The target was the Activator of Hsp90 ATPase homologue 1/2-like C-terminal domain-containing protein from Brevibacterium, possibly just one domain of it. Its binding site consisted of the N-terminal β-strand and a neighbouring helix near the C-terminus.

Target sequence: MTATISLGADIEHPVAAVWNAFADTGQRVRWGVPEGEEMVCDIDEFRPGGSIRARCGSPGALEFVSTGQYCALVTERHIVTTETLTRDDEILSTAIITWTLTATSTGTRVELVDQVVSFVGQGMIDGHRNGHDICLRQLGEFLNS

The starting design was a 64-residue minibinder: MRIDSEITVTPEDDDEPVTFSVTYESDDPPDPEMTDSTDNYDYEAYFEPDGGGGFDLLIEPERR

Predicted complex (target, then binder):
């Protein structure tokens, strides 16, 4: 099962501040996971070709492992990653995720496209969309704080 | 915050995609249900509160 997921929002913050929220691991773990969950980045090599490994889920039980690479980074414009999500060494999904930042008169337009293959049906597709939706809203809230 | 979103889904045994589009603001909930159909599938899509001031979309494909 495959899907293409697109989300977009306007964030009233400069593009440099939005970019830093992605580039700084300490910032990304505060907004990049739904409230009440936890993300620990074991590897976060923020450069073209850099490796990514994160564990996420309920606090004390980070059952999901996300692995991938930064495929492309264009400062203050694009972040392109791959992601393979596993649980108990079983592959649940694999994706290419493209974030696009565009400076606007009032802040930054943030857009994402997630191209995903689910090996476990529609619920994983829903989870990708819903996770991105929550995190986009949290990104705005994080930058406001 | 105003969020616009689109999702296109293709089941493994079908080449015919289905697309759902929604735009909402956190204080303006979207329509609670959407439906569509392809040659092989009927779809129901529901919005549920996520507990944090937003909405989850749940898509339920049913093969005919």
């Amino acid at each position: 099962m495959t899907a293409t997921i697109s989300l977009g929002a306007d964030i009233e913050h400069p593009v440099a501040a939005v970019w830093n929220a992605f580039a700084d691991t300490g910032q990304r773990v505060r907004w990049g996971v739904p409230e009440g969950e936890e993300m620990v980045c074991d590897i976060d090599e923020f450069r073209p070709g850099g490796s990514i490994r994160a564990r996420c889920g309920s606090p004390g039980a980070l059952e999901f492992v996300s692995t991938g690479q930064y495929c492309a980074l264009v400062t203050e414009r694009h972040i392109v990653t791959t992601e393979t999500l596993t649980r108990d060494d079983e592959i649940l999904s694999t994706a290419i995720i493209t974030w696009t930042l565009t400076a606007t008169s009032t802040g930054t337009r943030v857009e994402l496209v997630d191209q995903v293959v689910s090996f476990v049906g529609q619920g994983m597709i829903d989870g990708h969309r819903n996770g991105h939706d929550i995190c986009l809203r949290q990104l705005g809230e994080f930058l406001n704080s | 915050m105003r969020i616009d979103s689109e999702i296109t889904v293709t089941p493994e045994d079908d080449d015919e995609p289905v697309t759902f589009s929604v735009t909402y603001e956190s204080d303006d909930p979207p329509d609670p249900e959407m439906t569509d159909s392809t040659d092989n599938y009927d779809y129901e899509a529901y919005f549920e509160p996520d507990g944090g001031g937003g909405f989850d979309l749940l898509i339920e494909p049913e093969r005919r």

All structures and effects on binding described here were computed rather than measured, so however believable, they remain predictions.

In the starting model, binder residues D4, E6, T8 and T10 in the first strand formed backbone hydrogen bonds with target G8, S6, T4 and T2. The binder's fifth strand lay along the target helix, meeting Q122, D126, N130 and R129. Every mutation below was made in the binder, and each round was judged against the current lead, the best design up to that point.

Round 1 introduced I59->F, which was predicted to impair binding. Like isoleucine, phenylalanine at this fifth-strand position rested against target Q122 and made a backbone hydrogen bond to target D126. The aromatic ring may have been too bulky beside the helix, although these unchanged contacts did not explain the loss.

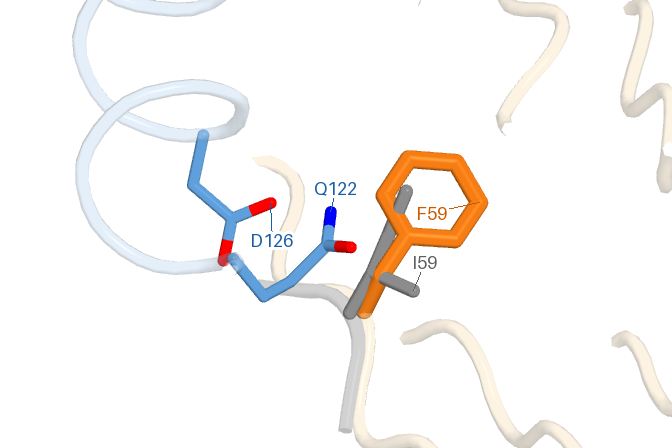
I59->F beside target Q122 and D126, with the old side chain in gray, the new one in orange and target residues in blue. Throughout, dashed lines are the polar contacts of just the one model drawn; some don't hold up in repeat predictions, and the text doesn't count them.

Round 2 combined I7->R/G54->N/L57->K, and predicted binding was greatly reduced. In the current lead, I7 had nestled against target I5 and I125, L57 had leaned on target R129, and loop residue G54 had grazed target R137. The variant could not be placed reliably. Putting charges at two hydrophobic contacts was a likely cause, but no single mutation could be blamed.

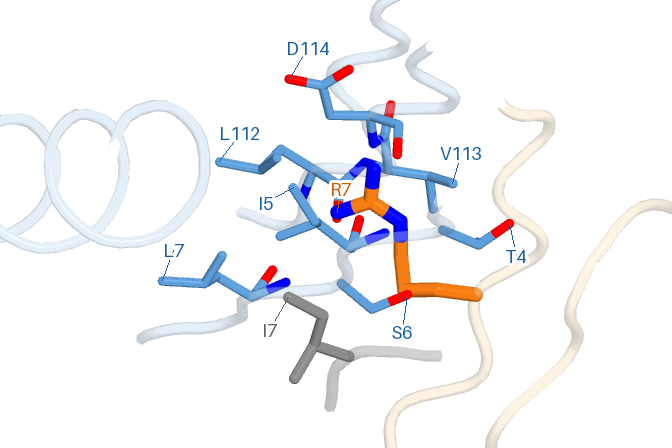
I7->R overlaid on the earlier design's pose, with target T4 to L7 and L112 to D114.

In round 3, I7->R/Y24->W was predicted to be severely damaging. No dependable binding mode emerged. Tryptophan lacked the hydroxyl with which Y24, in the second strand, could hydrogen-bond to target D133, while arginine again brought a charge toward target I5 and I125. Two large losses sharing I7->R suggested a need for a nonpolar residue there, though that mutation was never tested alone.

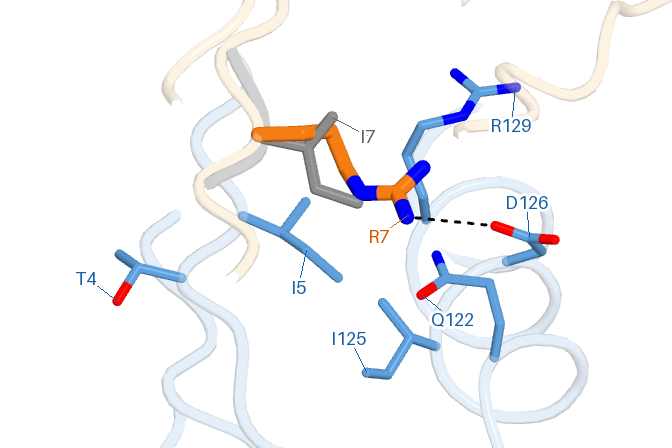
I7->R with target T4, I5, Q122, I125, D126 and R129.

Round 4 tried I3->Q/E6->Q in the first strand, and predicted binding was reduced. Position 3 still made only glancing contacts around target G8, A9 and D133, and Q6 preserved the backbone pairing with target S6. Elsewhere, binder D50 came close to the similarly charged target D133, and packing against target G8 and M1 was lost. These indirect shifts may have contributed.

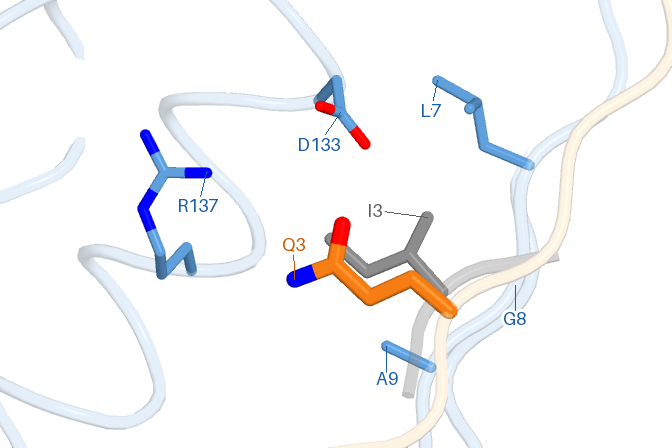
I3->Q with target L7, G8, A9, D133 and R137.

The mutations of round 5, D4->P/E12->D, were predicted to impair binding sharply. D4 had supplied a backbone hydrogen bond to target G8 and a salt bridge to target R109, while loop residue E12 had touched target M1. The variant's placement was uncertain. Proline, having neither an amide hydrogen nor a charge, probably disrupted both the strand pairing and the salt bridge, though E12->D could also have mattered.

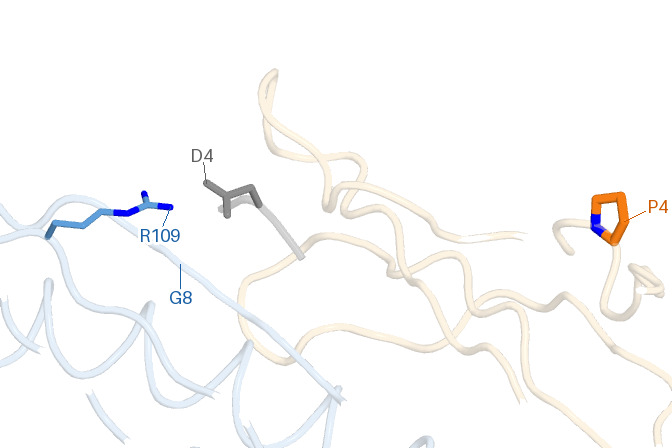
D4->P superimposed on the earlier design's pose, beside target G8 and R109.

Round 6 made the single mutation V9->N, which was predicted to be highly damaging. Valine had sat in the first strand against target M1, and with asparagine the complex could no longer be modelled with confidence. Valine is hydrophobic and favors β-strands, whereas asparagine is polar and a poor strand former, so packing and backbone shape may both have suffered.

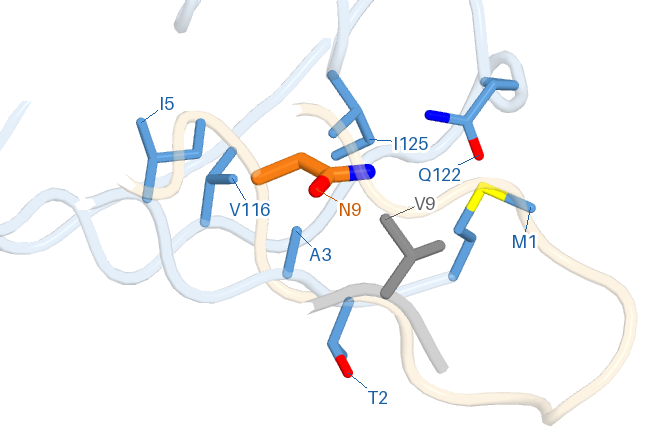
V9->N on the earlier design's pose, among target residues including M1, A3, I5, Q122 and I125.

Round 7 brought P11->A, and predicted binding was improved. This residue, in the loop after the first strand, only brushed target M1 before and after, so direct contacts offered no explanation. Removing the proline ring perhaps let the end of the strand settle more comfortably. The variant became the current lead.

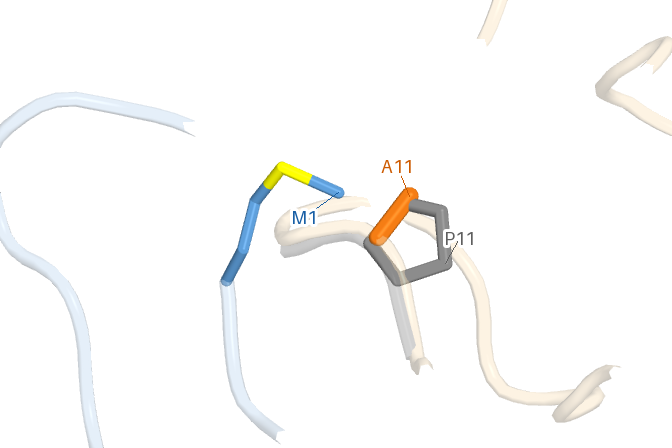
P11->A next to target M1.

In round 8, L58->I was predicted to be advantageous and was carried forward. Leucine had made faint contact with target D126 and N130, and isoleucine retained only the former. Farther away, binder M1 gained packing against target L136, while a few other contacts disappeared. A β-branched side chain may have steadied the fifth strand between the two residues whose backbones bonded to the helix.

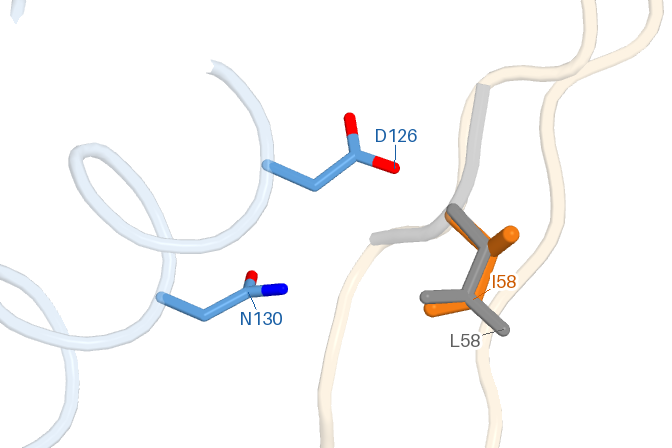
L58->I with target D126 and N130.

Round 9 paired V9->T/D50->L, and predicted binding was much reduced. In the current lead, V9 had lightly contacted target M1, T2, A3 and Q122, and loop residue D50 had formed a salt bridge with target R137. No trustworthy arrangement was found for the variant. Threonine kept valine's shape but added polarity, and leucine could not form the salt bridge, so either might have been responsible.

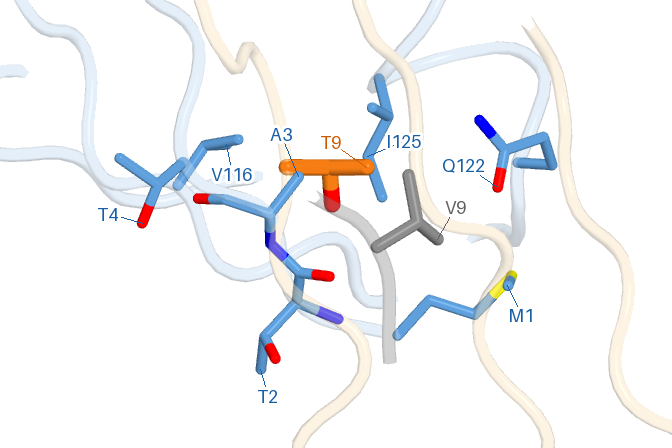
V9->T overlaid on the earlier design's pose, with target M1 to T4, V116, Q122 and I125.

Round 10 tested E33->D/I59->V, which was predicted to improve binding. Loop position 33 had no lasting contact with the target in either form. V59 maintained the packing against target Q122 and the backbone bond to target D126. Taken with the phenylalanine result, this suggested that a compact side chain suited position 59, although valine's contribution was not isolated. Both mutations joined the current lead.

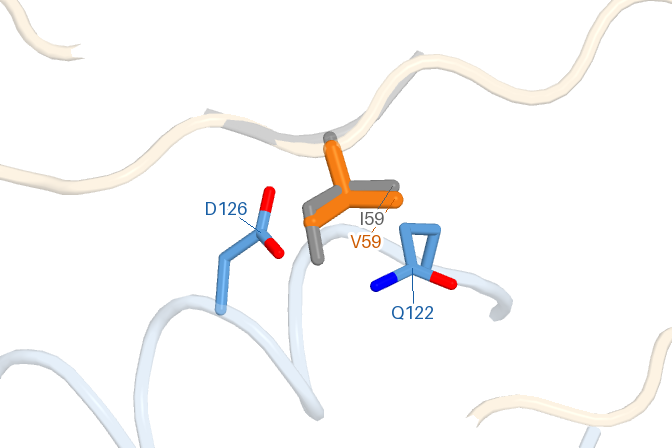
I59->V beside target Q122 and D126.

For round 11, D4->P/S26->R/F55->R was predicted to be strongly damaging. Loop residue S26 had skimmed target R137, and fifth-strand F55 had skimmed target D133, but the variant had no reliable position from which to read new contacts. Proline again threatened the bonds from position 4 to target G8 and R109, and an arginine at 26 may have repelled target R137.

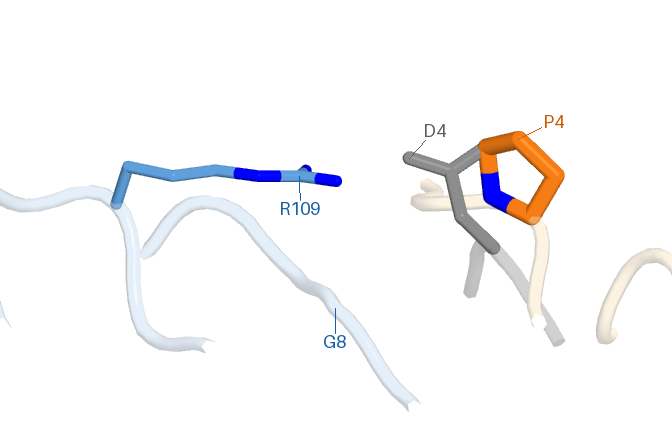
D4->P placed on the earlier design's pose, with target G8 and R109.

With A11->V/E12->W/Y24->D in round 12, predicted binding was greatly reduced. V11 remained marginal to the interface, while W12 gained packing against target M1, T2 and V117. Y24 had hydrogen-bonded to target R129 and D133. Its replacement instead formed a salt bridge and a backbone bond with target R137, but also set a negative charge near D133. That repulsion and the lost tyrosine bonds plausibly outweighed the added contacts.

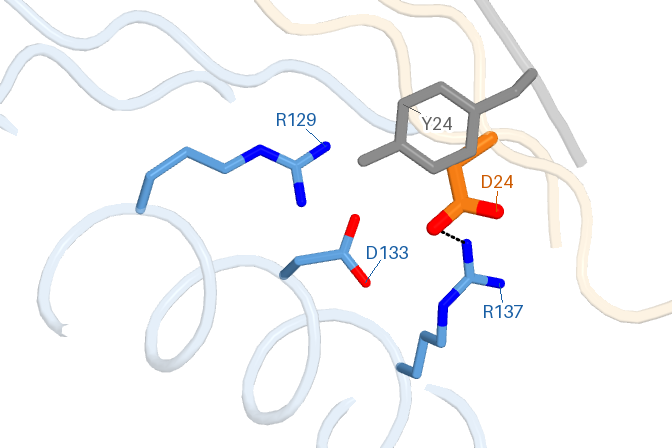
Y24->D with target R129, D133 and R137.

Round 13 introduced E12->P/E25->D/F55->W, a set predicted to impair binding. P12 lay more closely against target M1 than glutamate had, and second-strand position 25 still made no persistent contact. W55 only grazed target R129, N130 and D133, much as phenylalanine had grazed D133. Binder D50 even regained its salt bridge with target R137, so the contacts left the decline unexplained.

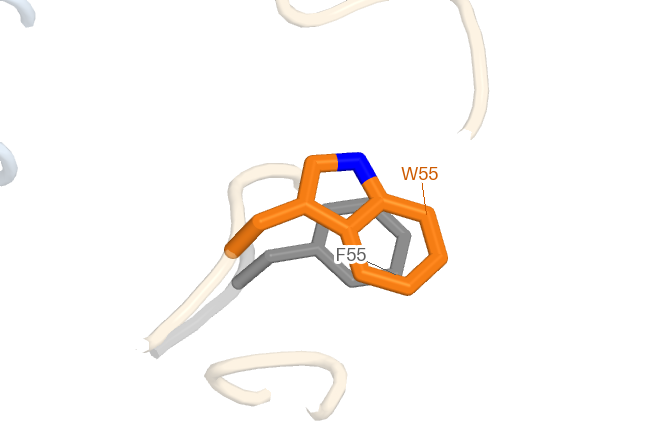
F55->W, with no target residue near enough to be drawn.

In round 14, E6->Q/T8->L/F47->W was predicted to be damaging. Positions 6 and 8 kept their backbone bonds to target S6 and T4, and fourth-strand position 47 stayed at the fringe of target R129. No lost contact accounted for the result. Giving up the strand-favoring threonine may have mattered, as may E6->Q, which had now appeared in two losing combinations.

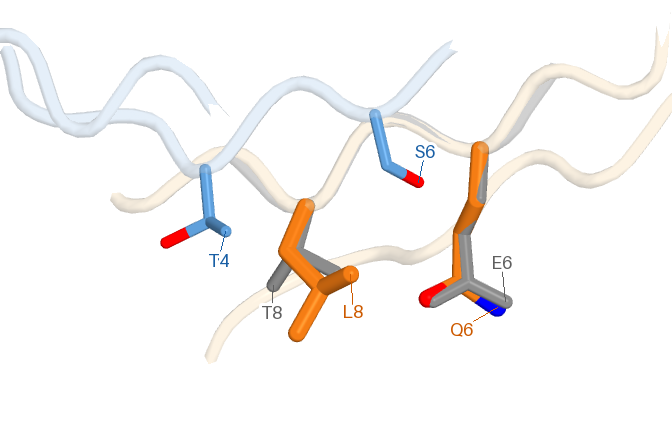
E6->Q/T8->L opposite target S6 and T4.

Round 15 changed one residue, D4->Y, and predicted binding was reduced. Tyrosine kept the backbone bond to target G8 and added packing there, but forfeited the salt bridge with target R109. The charge therefore seemed useful in its own right. The larger losses in the variants carrying proline here were consistent with an additional cost for disturbing the backbone.

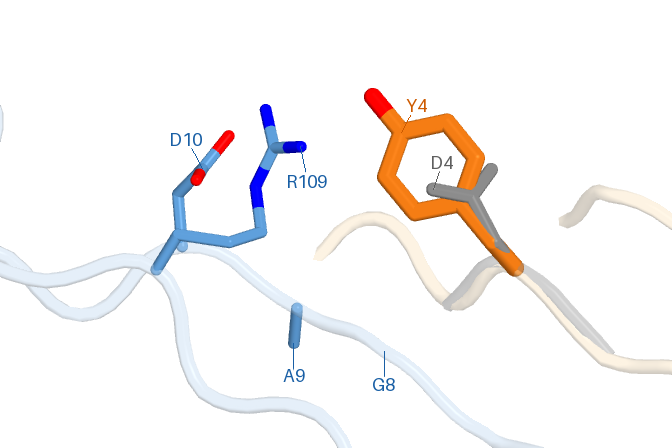
D4->Y with target G8, A9, D10 and R109.

Round 16 combined M1->L/V59->N and was predicted to impair binding severely. Binder M1 had fitted among target A9, I11, L136 and R137, and V59 had rested on target Q122. The variant gave no convincing complex. Branched leucine may have fitted less well than flexible methionine, or asparagine may have unsettled the fifth strand, and the two effects could not be separated.

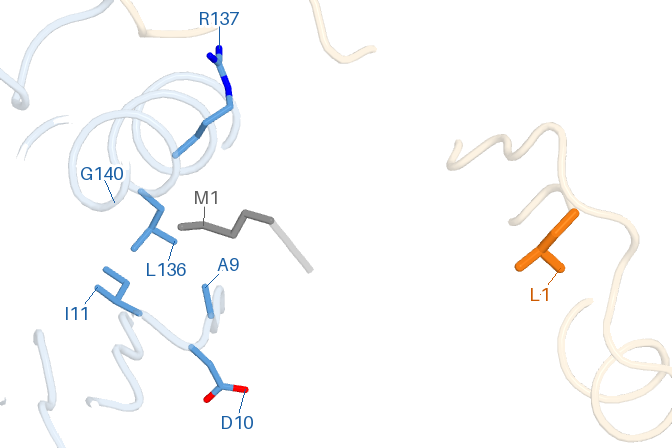
M1->L on the earlier design's pose, with target A9, D10, I11, L136, R137 and G140.

Round 17 applied N40->K/E44->R/G52->L, and predicted binding was improved. Neither loop position 40 nor fourth-strand position 44 engaged the target consistently, before or after. G52 had merely approached target R137, whereas leucine reached from its loop to pack against target I134, and the salt bridge between binder D50 and target R137 returned. The new hydrophobic contact was the most direct explanation, though the charge changes could have helped. All three mutations entered the current lead.

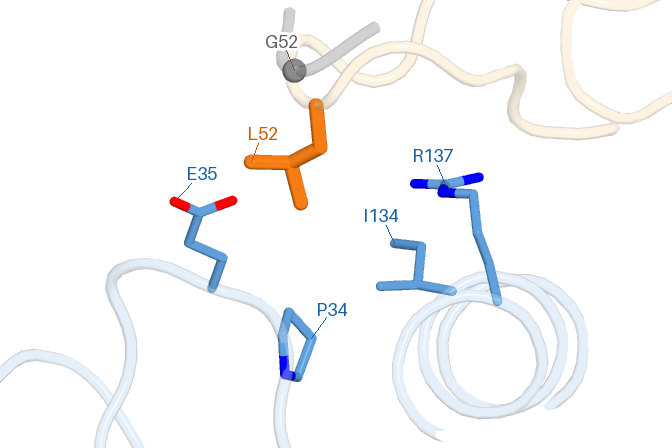
G52->L with target P34, E35, I134 and R137.

In round 18, S5->N/T10->W was predicted to be very damaging. S5 had hydrogen-bonded to target R129, but asparagine lay against target L7 instead. W10 preserved the backbone pairing with target T2. The loss may have reflected the broken link to the helix, the exchange of a strand-favoring threonine for a bulky ring, or both.

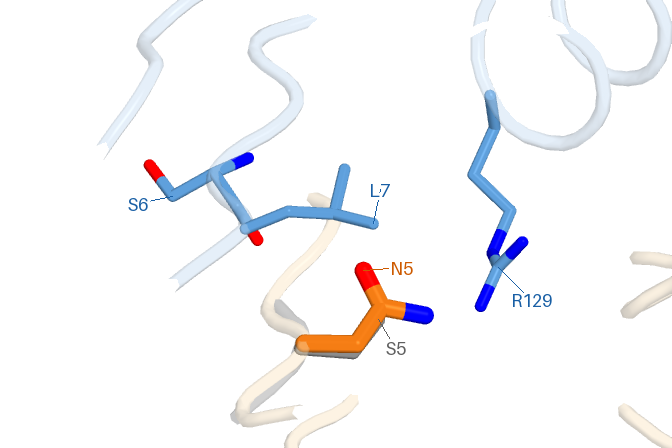
S5->N with target S6, L7 and R129.

Round 19 tried E12->V/F47->Y, and predicted binding was sharply reduced. Position 12 still only brushed target M1, and position 47 lost its faint contact with target R129. Meanwhile binder I7, A11 and L52 gained packing against target R129, M1 and E35, respectively. These changes gave no clear reason for so large a drop.

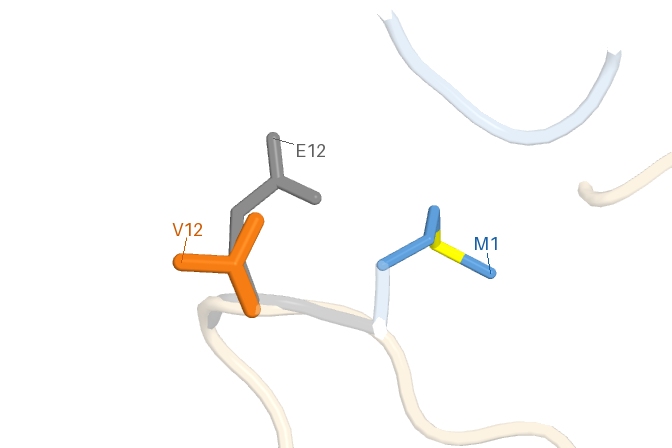
E12->V beside target M1.

The best design overall was the one from round 17, carrying P11->A/E33->D/N40->K/E44->R/G52->L/L58->I/I59->V. Its predicted binding was greatly improved over the start, and its interface was modelled with confidence.

Final sequence: MRIDSEITVTAEDDDEPVTFSVTYESDDPPDPDMTDSTDKYDYRAYFEPDGLGGFDLIVEPERR

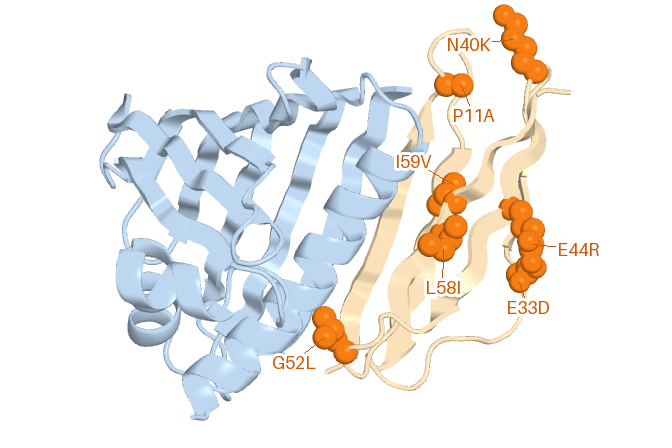
The whole final complex, with the target in pale blue, the binder in pale orange and side chains that differ from the start as orange spheres.

Taken together, the predictions favored a binder that paired with the target's N-terminal strand through the backbone at positions 4, 6, 8 and 10. Along that binder strand, the clearest preferences were for aspartate at 4, facing target R109, and a nonpolar, strand-forming valine at 9. Combined mutations also supported, less directly, a hydrophobic residue at 7 against target I5, serine at 5 bonding to target R129, and methionine at 1 against target A9 and L136.

Along the target helix, the predictions favored backbone bonds from binder positions 57 and 59 to N130 and D126, with leucine at 57 and compact β-branched residues at 58 and 59. The best design also offered tyrosine at 24 to target R129 and D133, aspartate at 50 to target R137, and leucine at 52 to target I134. The changes to avoid, as far as these models showed, were proline within the pairing strand, polar or charged replacements at hydrophobic contacts, an aromatic ring at 59, and an acidic residue at 24 beside target D133.